Side-chain variants of a nanobody against a Nocardia carrier domain-containing protein

The target, a carrier domain-containing protein from Nocardia or possibly one domain of it, has the sequence: MPHAPHRPGPRPIMITATAIADLITGLDIDLDPATLAPDLPLDQQGLDSMDITTLLIAVEKTFAVKIPTTDADETLTLNQLADHINSVHR

The starting binder, a nanobody (VHH) of 123 residues, has the sequence: EVQLVESGGGVVQPGGSLRLSCAASGFTGTFPLMYWYRQAAGIERELIASILTEGFIDYVDSVKGRFTISRDNSENTMYLQMNSLRAEDTGLYYCAAQTVLMRRGEVEVYLYWGQGTLVTVSS

Folding the sequences together gives this model.
Amino acid sequence: MPHAPHRPGPRPIMITATAIADLITGLDIDLDPATLAPDLPLDQQGLDSMDITTLLIAVEKTFAVKIPTTDADETLTLNQLADHINSVHR
Amino acid sequence: EVQLVESGGGVVQPGGSLRLSCAASGFTGTFPLMYWYRQAAGIERELIASILTEGFIDYVDSVKGRFTISRDNSENTMYLQMNSLRAEDTGLYYCAAQTVLMRRGEVEVYLYWGQGTLVTVSS
Repeated sequence: MPHAPHRPGPRPIMITATAIADLITGLDIDLDPATLAPDLPLDQQGLDSMDITTLLIAVEKTFAVKIPTTDADETLTLNQLADHINSVHR
Repeated sequence: EVQLVESGGGVVQPGGSLRLSCAASGFTGTFPLMYWYRQAAGIERELIASILTEGFIDYVDSVKGRFTISRDNSENTMYLQMNSLRAEDTGLYYCAAQTVLMRRGEVEVYLYWGQGTLVTVSS
């Protein structure tokens, strides 16, 4: 399988909730990312704590950001996650 | 497996236009991030454009206003329309796509590359 070393590519100026949700496709999470509402807490949409942790790891690796554990509570939404990613790079 | 295939390169005069295509196969989802890179002889590969699933787009300054990136998610295909080409645009153009996969219990980032398509701008 041809792939670059463990480094994310460059990213666009603005990251969206849809781009974050699409990461789910490659993870072992039994959920269609199209069903996720960007303003609802992730834990109210069929993601358990392991799923959310997995998604946060994917976000950190994909977008080269750190998400402090204090900011990664069960009320986190996709829009809040996108806002965090975008604020780190402004 | 995942393969990206570029096409549309060729020889064109300064001021001319070309349209590059990148067809992705072996991936059933939508790549969250796709890119065009180029590489001139003796120079490191340079990012020139990026596009999200929703068509949110970013360009490097040297191609703004001349190049247009787009994508057709239903055909898993990305395009680069190159107008007002200059000699310094000569190079090998690569598409790239990024996703994350769970492998053996670990989350890993994958950046896939095409083989490149040659663009030559010369009189």

The site combines an extended loop near the target's N-terminus with two helical stretches, around target T18–G26 and T54–F63. The binder's CDR1 and CDR2 meet the loop and the first stretch, while CDR3 lies across target L23, L27, I57, A58 and K61. Numbering is sequential along each chain and follows no antibody scheme.

Every structure here is predicted, and every statement about binding is inferred from those predictions without measurement. Each mutant is made from the working design, the best binder so far, and compared with it. Changes are always in the binder, and residues of the target are marked as such.

1. L33→Y replaces a CDR1 leucine that rests against target P12. The prediction flags a possible loss of affinity, and the starting sequence remains the working design. The mutant cannot be placed reliably on the target, so its contacts are unknown. A phenol ring may be too bulky for the space beside the proline.

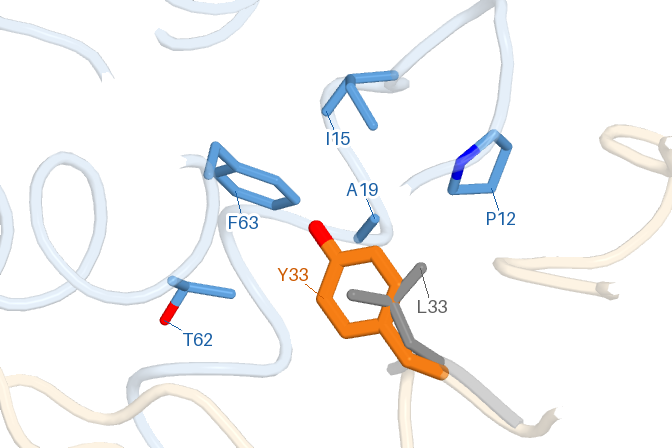
L33→Y laid onto the earlier design's pose near target P12, I15 and F63, with the old side chain gray, the new one orange and target residues blue. Here and below, any dashes link polar atoms that lie close in one sampled model; some don't hold up in repeat predictions, and the text doesn't count them.

2. P32→I/E54→D alters a CDR1 proline lying against target L23 and a CDR2 glutamate hydrogen-bonded to target T16 and T18. Predicted affinity improves, and the mutant becomes the working design. I32 reaches target D22 as well as L23, while D54 touches both threonines and keeps the bond to target T16. Broader packing and a shorter, less flexible acid could each help, but this mutant does not separate them.

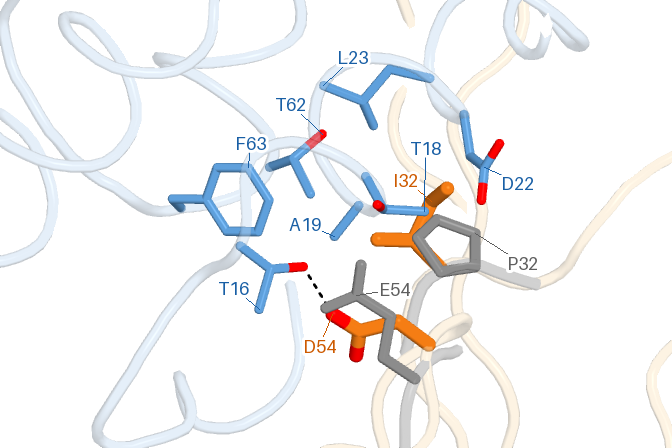
P32→I and E54→D with target T16, T18, D22 and L23.

3. T53→S removes a methyl group from the CDR2 residue that hydrogen-bonds to target D22. Modelled engagement of the target is about the same, and T53 is kept. Serine preserves the bond and lies against the aspartate, and binder V100 picks up contact with target L27. The hydroxyl common to both side chains is probably what matters here.

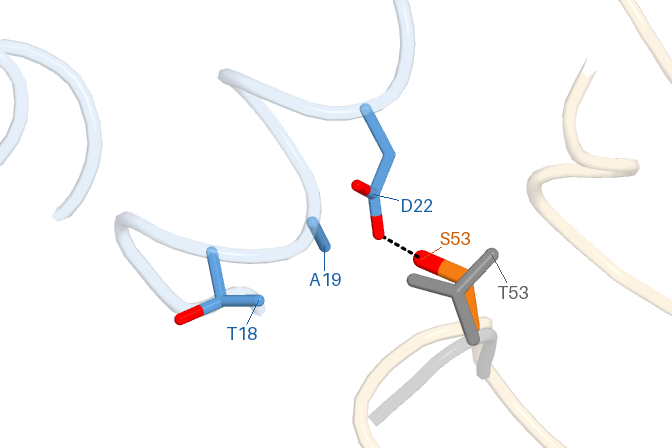
T53→S with target T18, A19 and D22.

4. D54→F puts an aromatic ring in place of the aspartate that bonds to target T16 and touches target T18. The computed interface is likely far worse than that of the working design, and D54 stays. No dependable binding geometry emerges. Phenylalanine cannot make the side-chain hydrogen bond and is presumably too large for this polar patch.

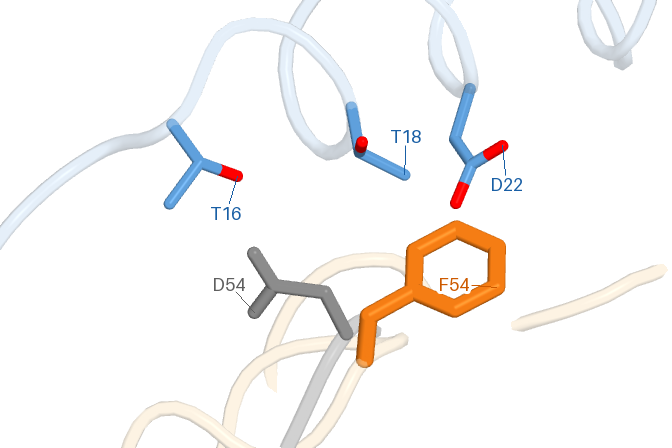
D54→F with target T16, T18 and D22.

5. Y35→L/L111→W changes a CDR1 tyrosine that contacts target P10 and bonds to its backbone, along with a CDR3 leucine that grazes target R7 and G9. Predicted affinity seems about the same, and neither change is adopted. L35 and W111 each only brush target P10. The tyrosine's hydrogen bond appears dispensable, unless the tryptophan compensates for its loss.

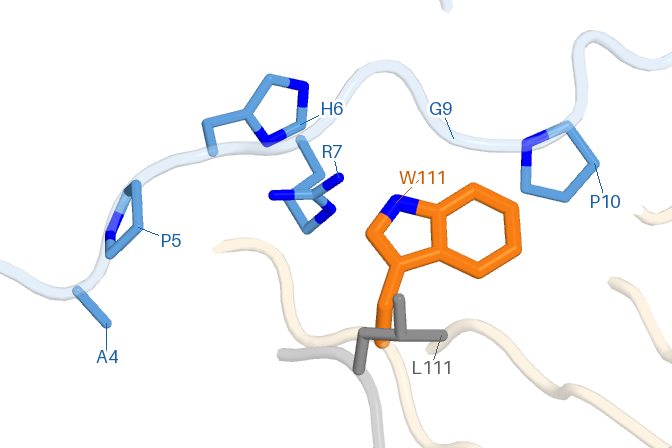
L111→W with the target segment from A4 to P10.

6. V107→Q/Y112→D makes two CDR3 positions more polar. V107 sits against target L27, I57, A58 and K61, bonding to the lysine through its backbone, whereas Y112 has no persistent contact. In silico, the pair should lower affinity sharply, and it is discarded. The modelled complex is too uncertain to assign contacts. An amide in a largely hydrophobic patch is a plausible cause, although the new charge at 112 may contribute.

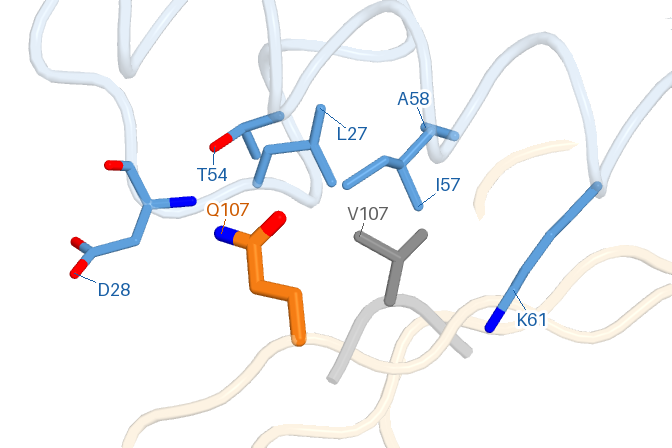
V107→Q with target L27, I57, A58 and K61.

7. D58→F/Y110→P replaces a CDR2 aspartate resting on target I13 and a CDR3 tyrosine with no stable partner on the target. The prediction flags a possible large loss of affinity, so the working design stands. The mutant has no trustworthy placement. Proline may distort the CDR3 backbone, or phenylalanine may crowd target I13, and the two effects cannot be told apart.

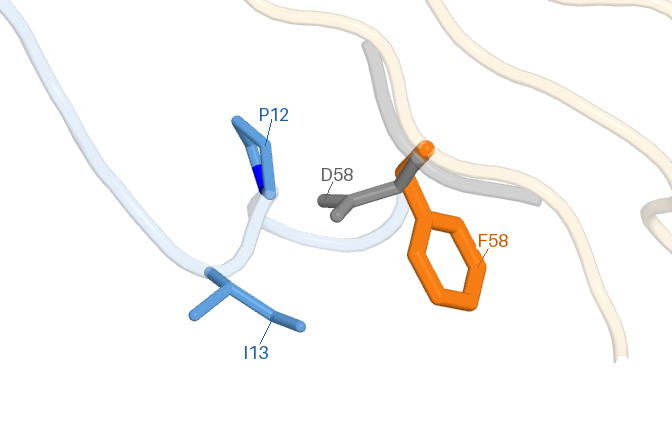
D58→F laid onto the earlier design's pose beside target P12 and I13.

8. F56→I/Y112→W exchanges a CDR2 phenylalanine that contacts target M14 and the CDR3 tyrosine at 112, which makes no lasting contact. Computed affinity improves on the working design, and both changes are carried forward. I56 touches target T16 as well as M14, while W112 still finds no steady partner. The branched side chain may fit the target loop better, though this pair alone cannot assign the gain.

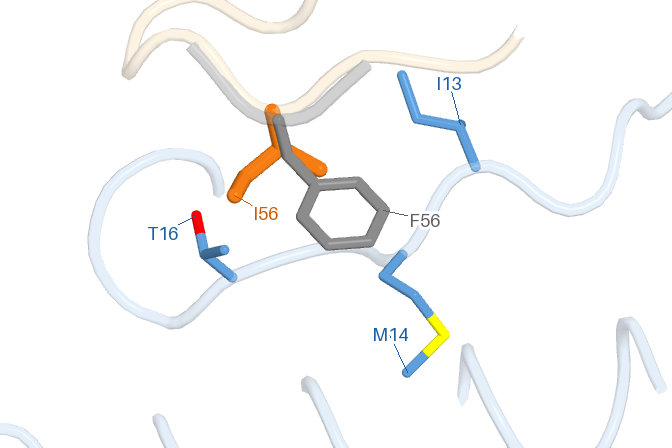
F56→I with target I13, M14 and T16.

9. S50→I/L111→V alters two marginal contacts, those of CDR2 S50 with target I13 and of CDR3 L111 with target H6. Predicted engagement wanes, and the mutant is set aside. I50 now presses against target I13, but V111 makes no regular contact and binder L52 loses target I15 and A19. Added bulk at 50 may buy its own contact at the expense of a neighbour's packing.

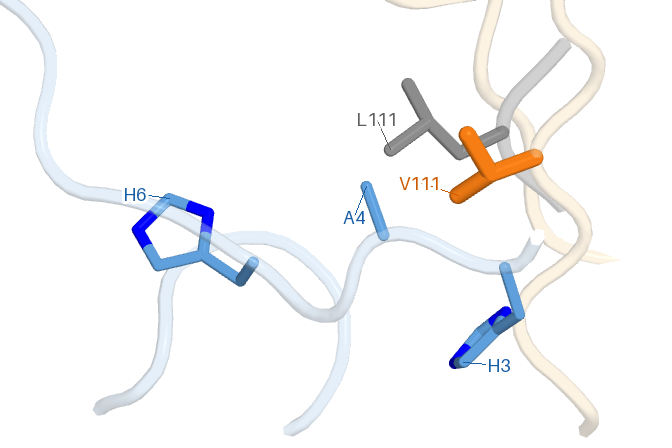
L111→V with target H3, A4 and H6.

10. D54→E lengthens by one methylene the aspartate that bonds to target T16 and lies against target T16 and T18. The modelled interface is likely much worse, and D54 is retained. Glutamate touches only target T18, the hydrogen bond is gone, and binder D58 loses target I13. Since the charge is unchanged, reach seems decisive in this setting, which suggests that aspartate contributes to the gain in mutant 2.

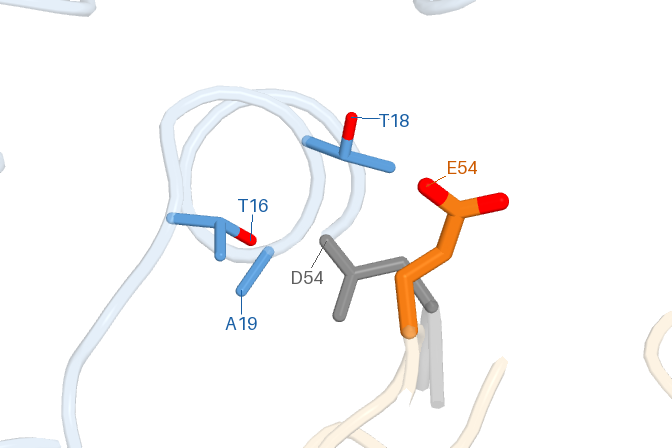
D54→E with target T16, T18 and A19.

11. V107→M puts a longer hydrophobic chain where valine meets target L27, I57 and A58 and makes a backbone hydrogen bond to target K61. Predicted affinity appears lower, and V107 stays. Methionine spreads its packing to target T54 and K61, but the backbone bond disappears and binder V100 loses target L23. The larger residue may prevent CDR3 from seating closely, despite touching more of the target.

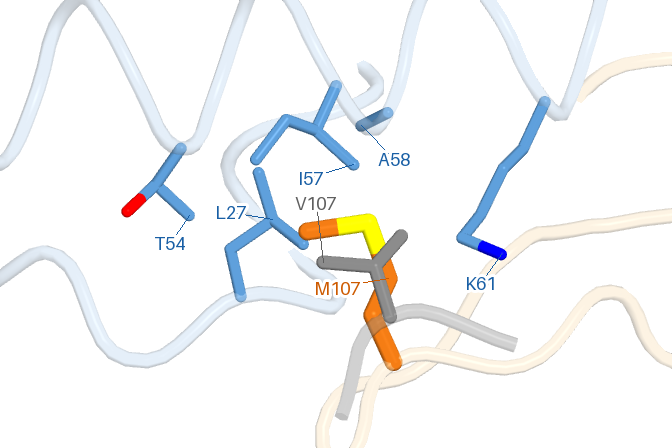
V107→M with target L27, T54, I57, A58 and K61.

12. I32→L/I56→S replaces two isoleucines, the first against target D22 and L23 and the second against target M14 and T16. By computation the pair should lower affinity, and both isoleucines are kept. L32 holds target L23 but trades target D22 for A19 and F63, while S56 only skims target I13 and T16. Lost packing at 56 is a reasonable explanation, though the shift at 32 may also count.

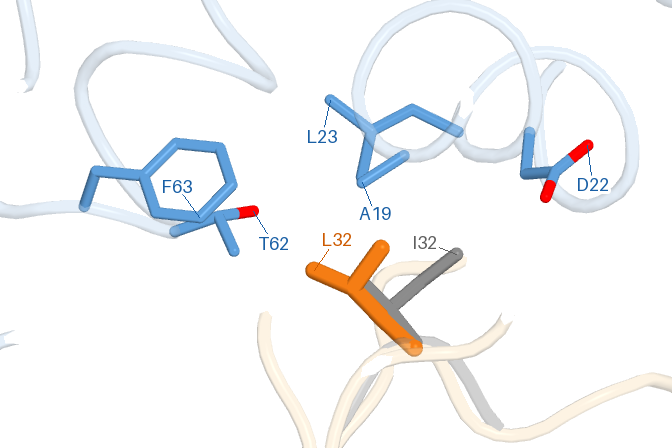
I32→L with target A19, D22, L23 and F63.

13. V109→K introduces a positive charge at a CDR3 valine that leans on target K61. The prediction flags this as possibly neutral for affinity, and V109 remains. The new lysine makes only glancing contact with target K61 and T62. Its flexible chain may carry the charge into solvent, and the valine's packing seems to contribute little.

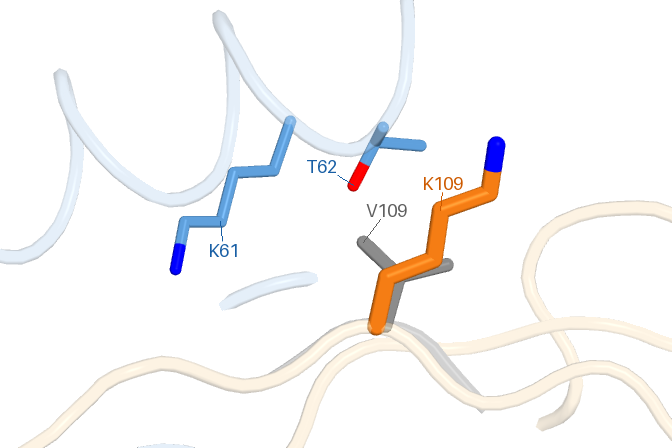
V109→K with target K61 and T62.

14. I57→S substitutes a small polar residue for a CDR2 isoleucine that scarcely reaches target I13. Predicted affinity improves, and S57 enters the working design. Serine touches the same residue just as lightly, so the contacts do not explain the gain.

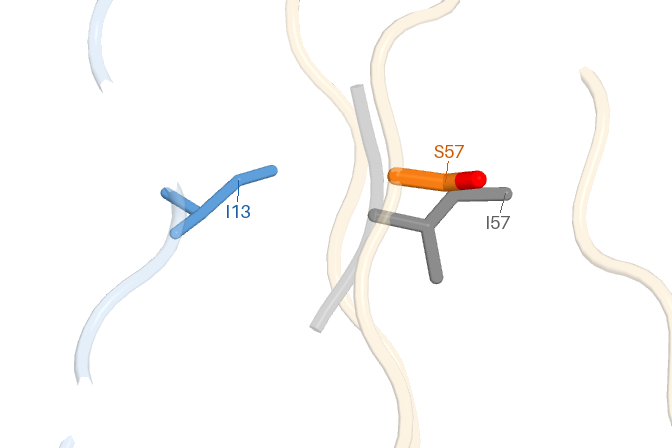
I57→S with target I13.

15. T53→S/W112→Y trims the threonine that touches and bonds to target D22, and restores tyrosine where tryptophan has no sustained contact. Modelled engagement persists essentially unchanged, so T53 and W112 stay. Serine keeps both interactions, and Y112 gains none. Because T53→S alone is also neutral, tryptophan appears to add little, pointing to I56 as the likelier source of the gain in mutant 8.

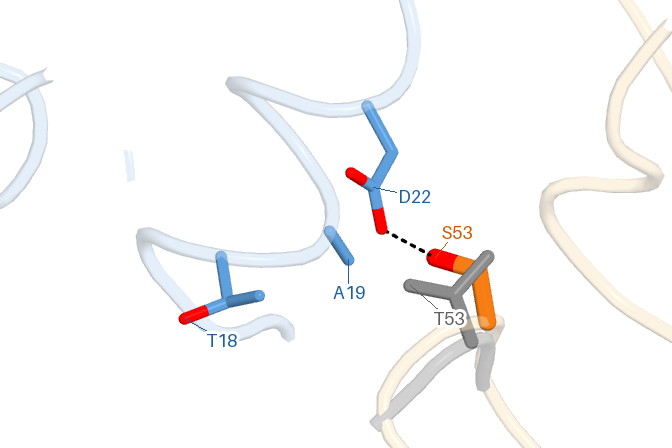
T53→S with target T18, A19 and D22.

16. T30→L/S57→F enlarges two peripheral residues, CDR1 T30, which grazes target T25, and CDR2 S57, which grazes target I13. The computed interface is likely on a par with that of the working design, and neither change is kept. L30 settles against target D22, while F57 still hardly meets target I13. Both changes may be neutral, or a gain at one position may offset a loss at the other.

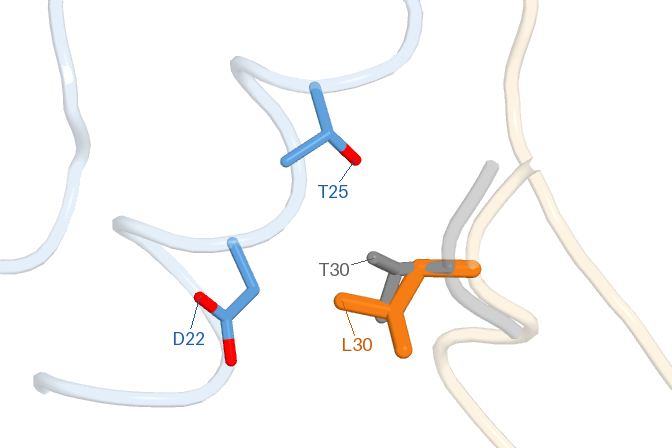
T30→L with target D22 and T25.

17. T30→S keeps the hydroxyl but drops the methyl of the threonine that lightly touches target T25. Predicted affinity seems lower, and T30 is retained. Serine makes the same faint contact, leaving the decline unexplained at the interface. Threonine's branching might help to shape CDR1.

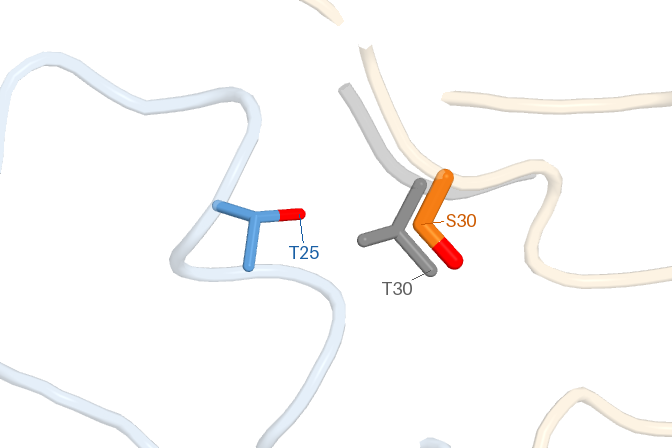
T30→S with target T25.

18. T30→P places a rigid ring at the same position, on the fringe of target T25. In silico, the change should lower affinity, and it is not adopted. Proline actually lies more firmly against target T25, so the cost may instead come from its restricted backbone or missing amide hydrogen.

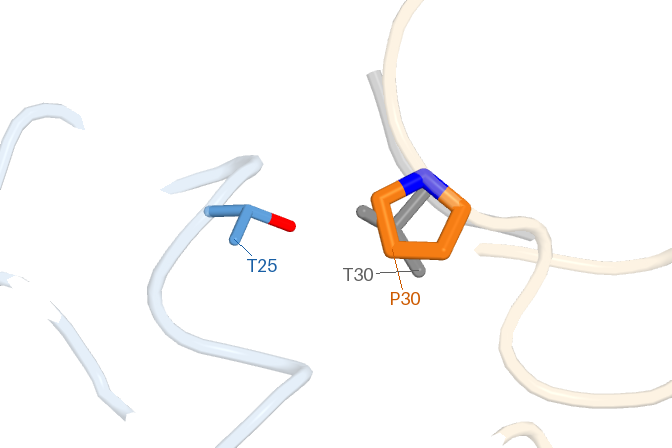
T30→P with target T25.

The best design overall is mutant 14, which carries P32→I/E54→D/F56→I/I57→S/Y112→W. Its interface is modelled with confidence, and its predicted binding is far better than that of the start. Its sequence is: EVQLVESGGGVVQPGGSLRLSCAASGFTGTFILMYWYRQAAGIERELIASILTDGISDYVDSVKGRFTISRDNSENTMYLQMNSLRAEDTGLYYCAAQTVLMRRGEVEVYLWWGQGTLVTVSS

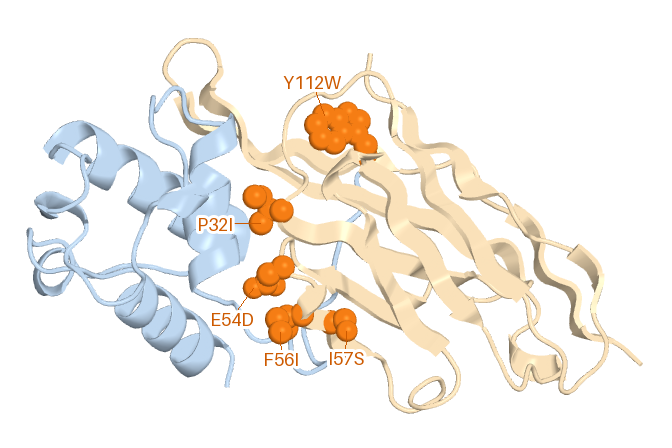
The final complex, with the target pale blue, the binder pale orange and the side chains that differ from the start as orange spheres.

Against this target, the predictions favor compact aliphatic side chains around a few well-placed hydrogen bonds. In CDR2 they favor aspartate at 54 for target T16, a hydroxyl at 53 for target D22, and probably isoleucine at 56, while L52 covers target I13, I15, T16 and A19 and D58 rests on target I13. In CDR1, the preferred design has isoleucine at 32 against target D22 and L23, leucine at 33 and threonine at 30. In CDR3, V100, M102 and V107 together cover the hydrophobic surface of target L23, L27, I57 and A58, with backbone hydrogen bonds to target G26 and K61. Framework E44 adds a salt bridge to target R7, while binder K64 lies near the like-charged target R11, although neither position is varied. Serine is preferred to isoleucine at 57 for no evident structural reason, and positions 35 and 109 appear tolerant.

The predictions disfavor longer or aromatic residues at 54, tyrosine at 33, methionine at 107, and serine or proline at 30. With less certainty, because they come from paired changes, they also argue against bulk at 50 and 58, serine at 56, glutamine at 107 and proline at 110. Above all, they give little reward to an extra contact when it comes with the loss of a hydrogen bond or of a neighbour's packing.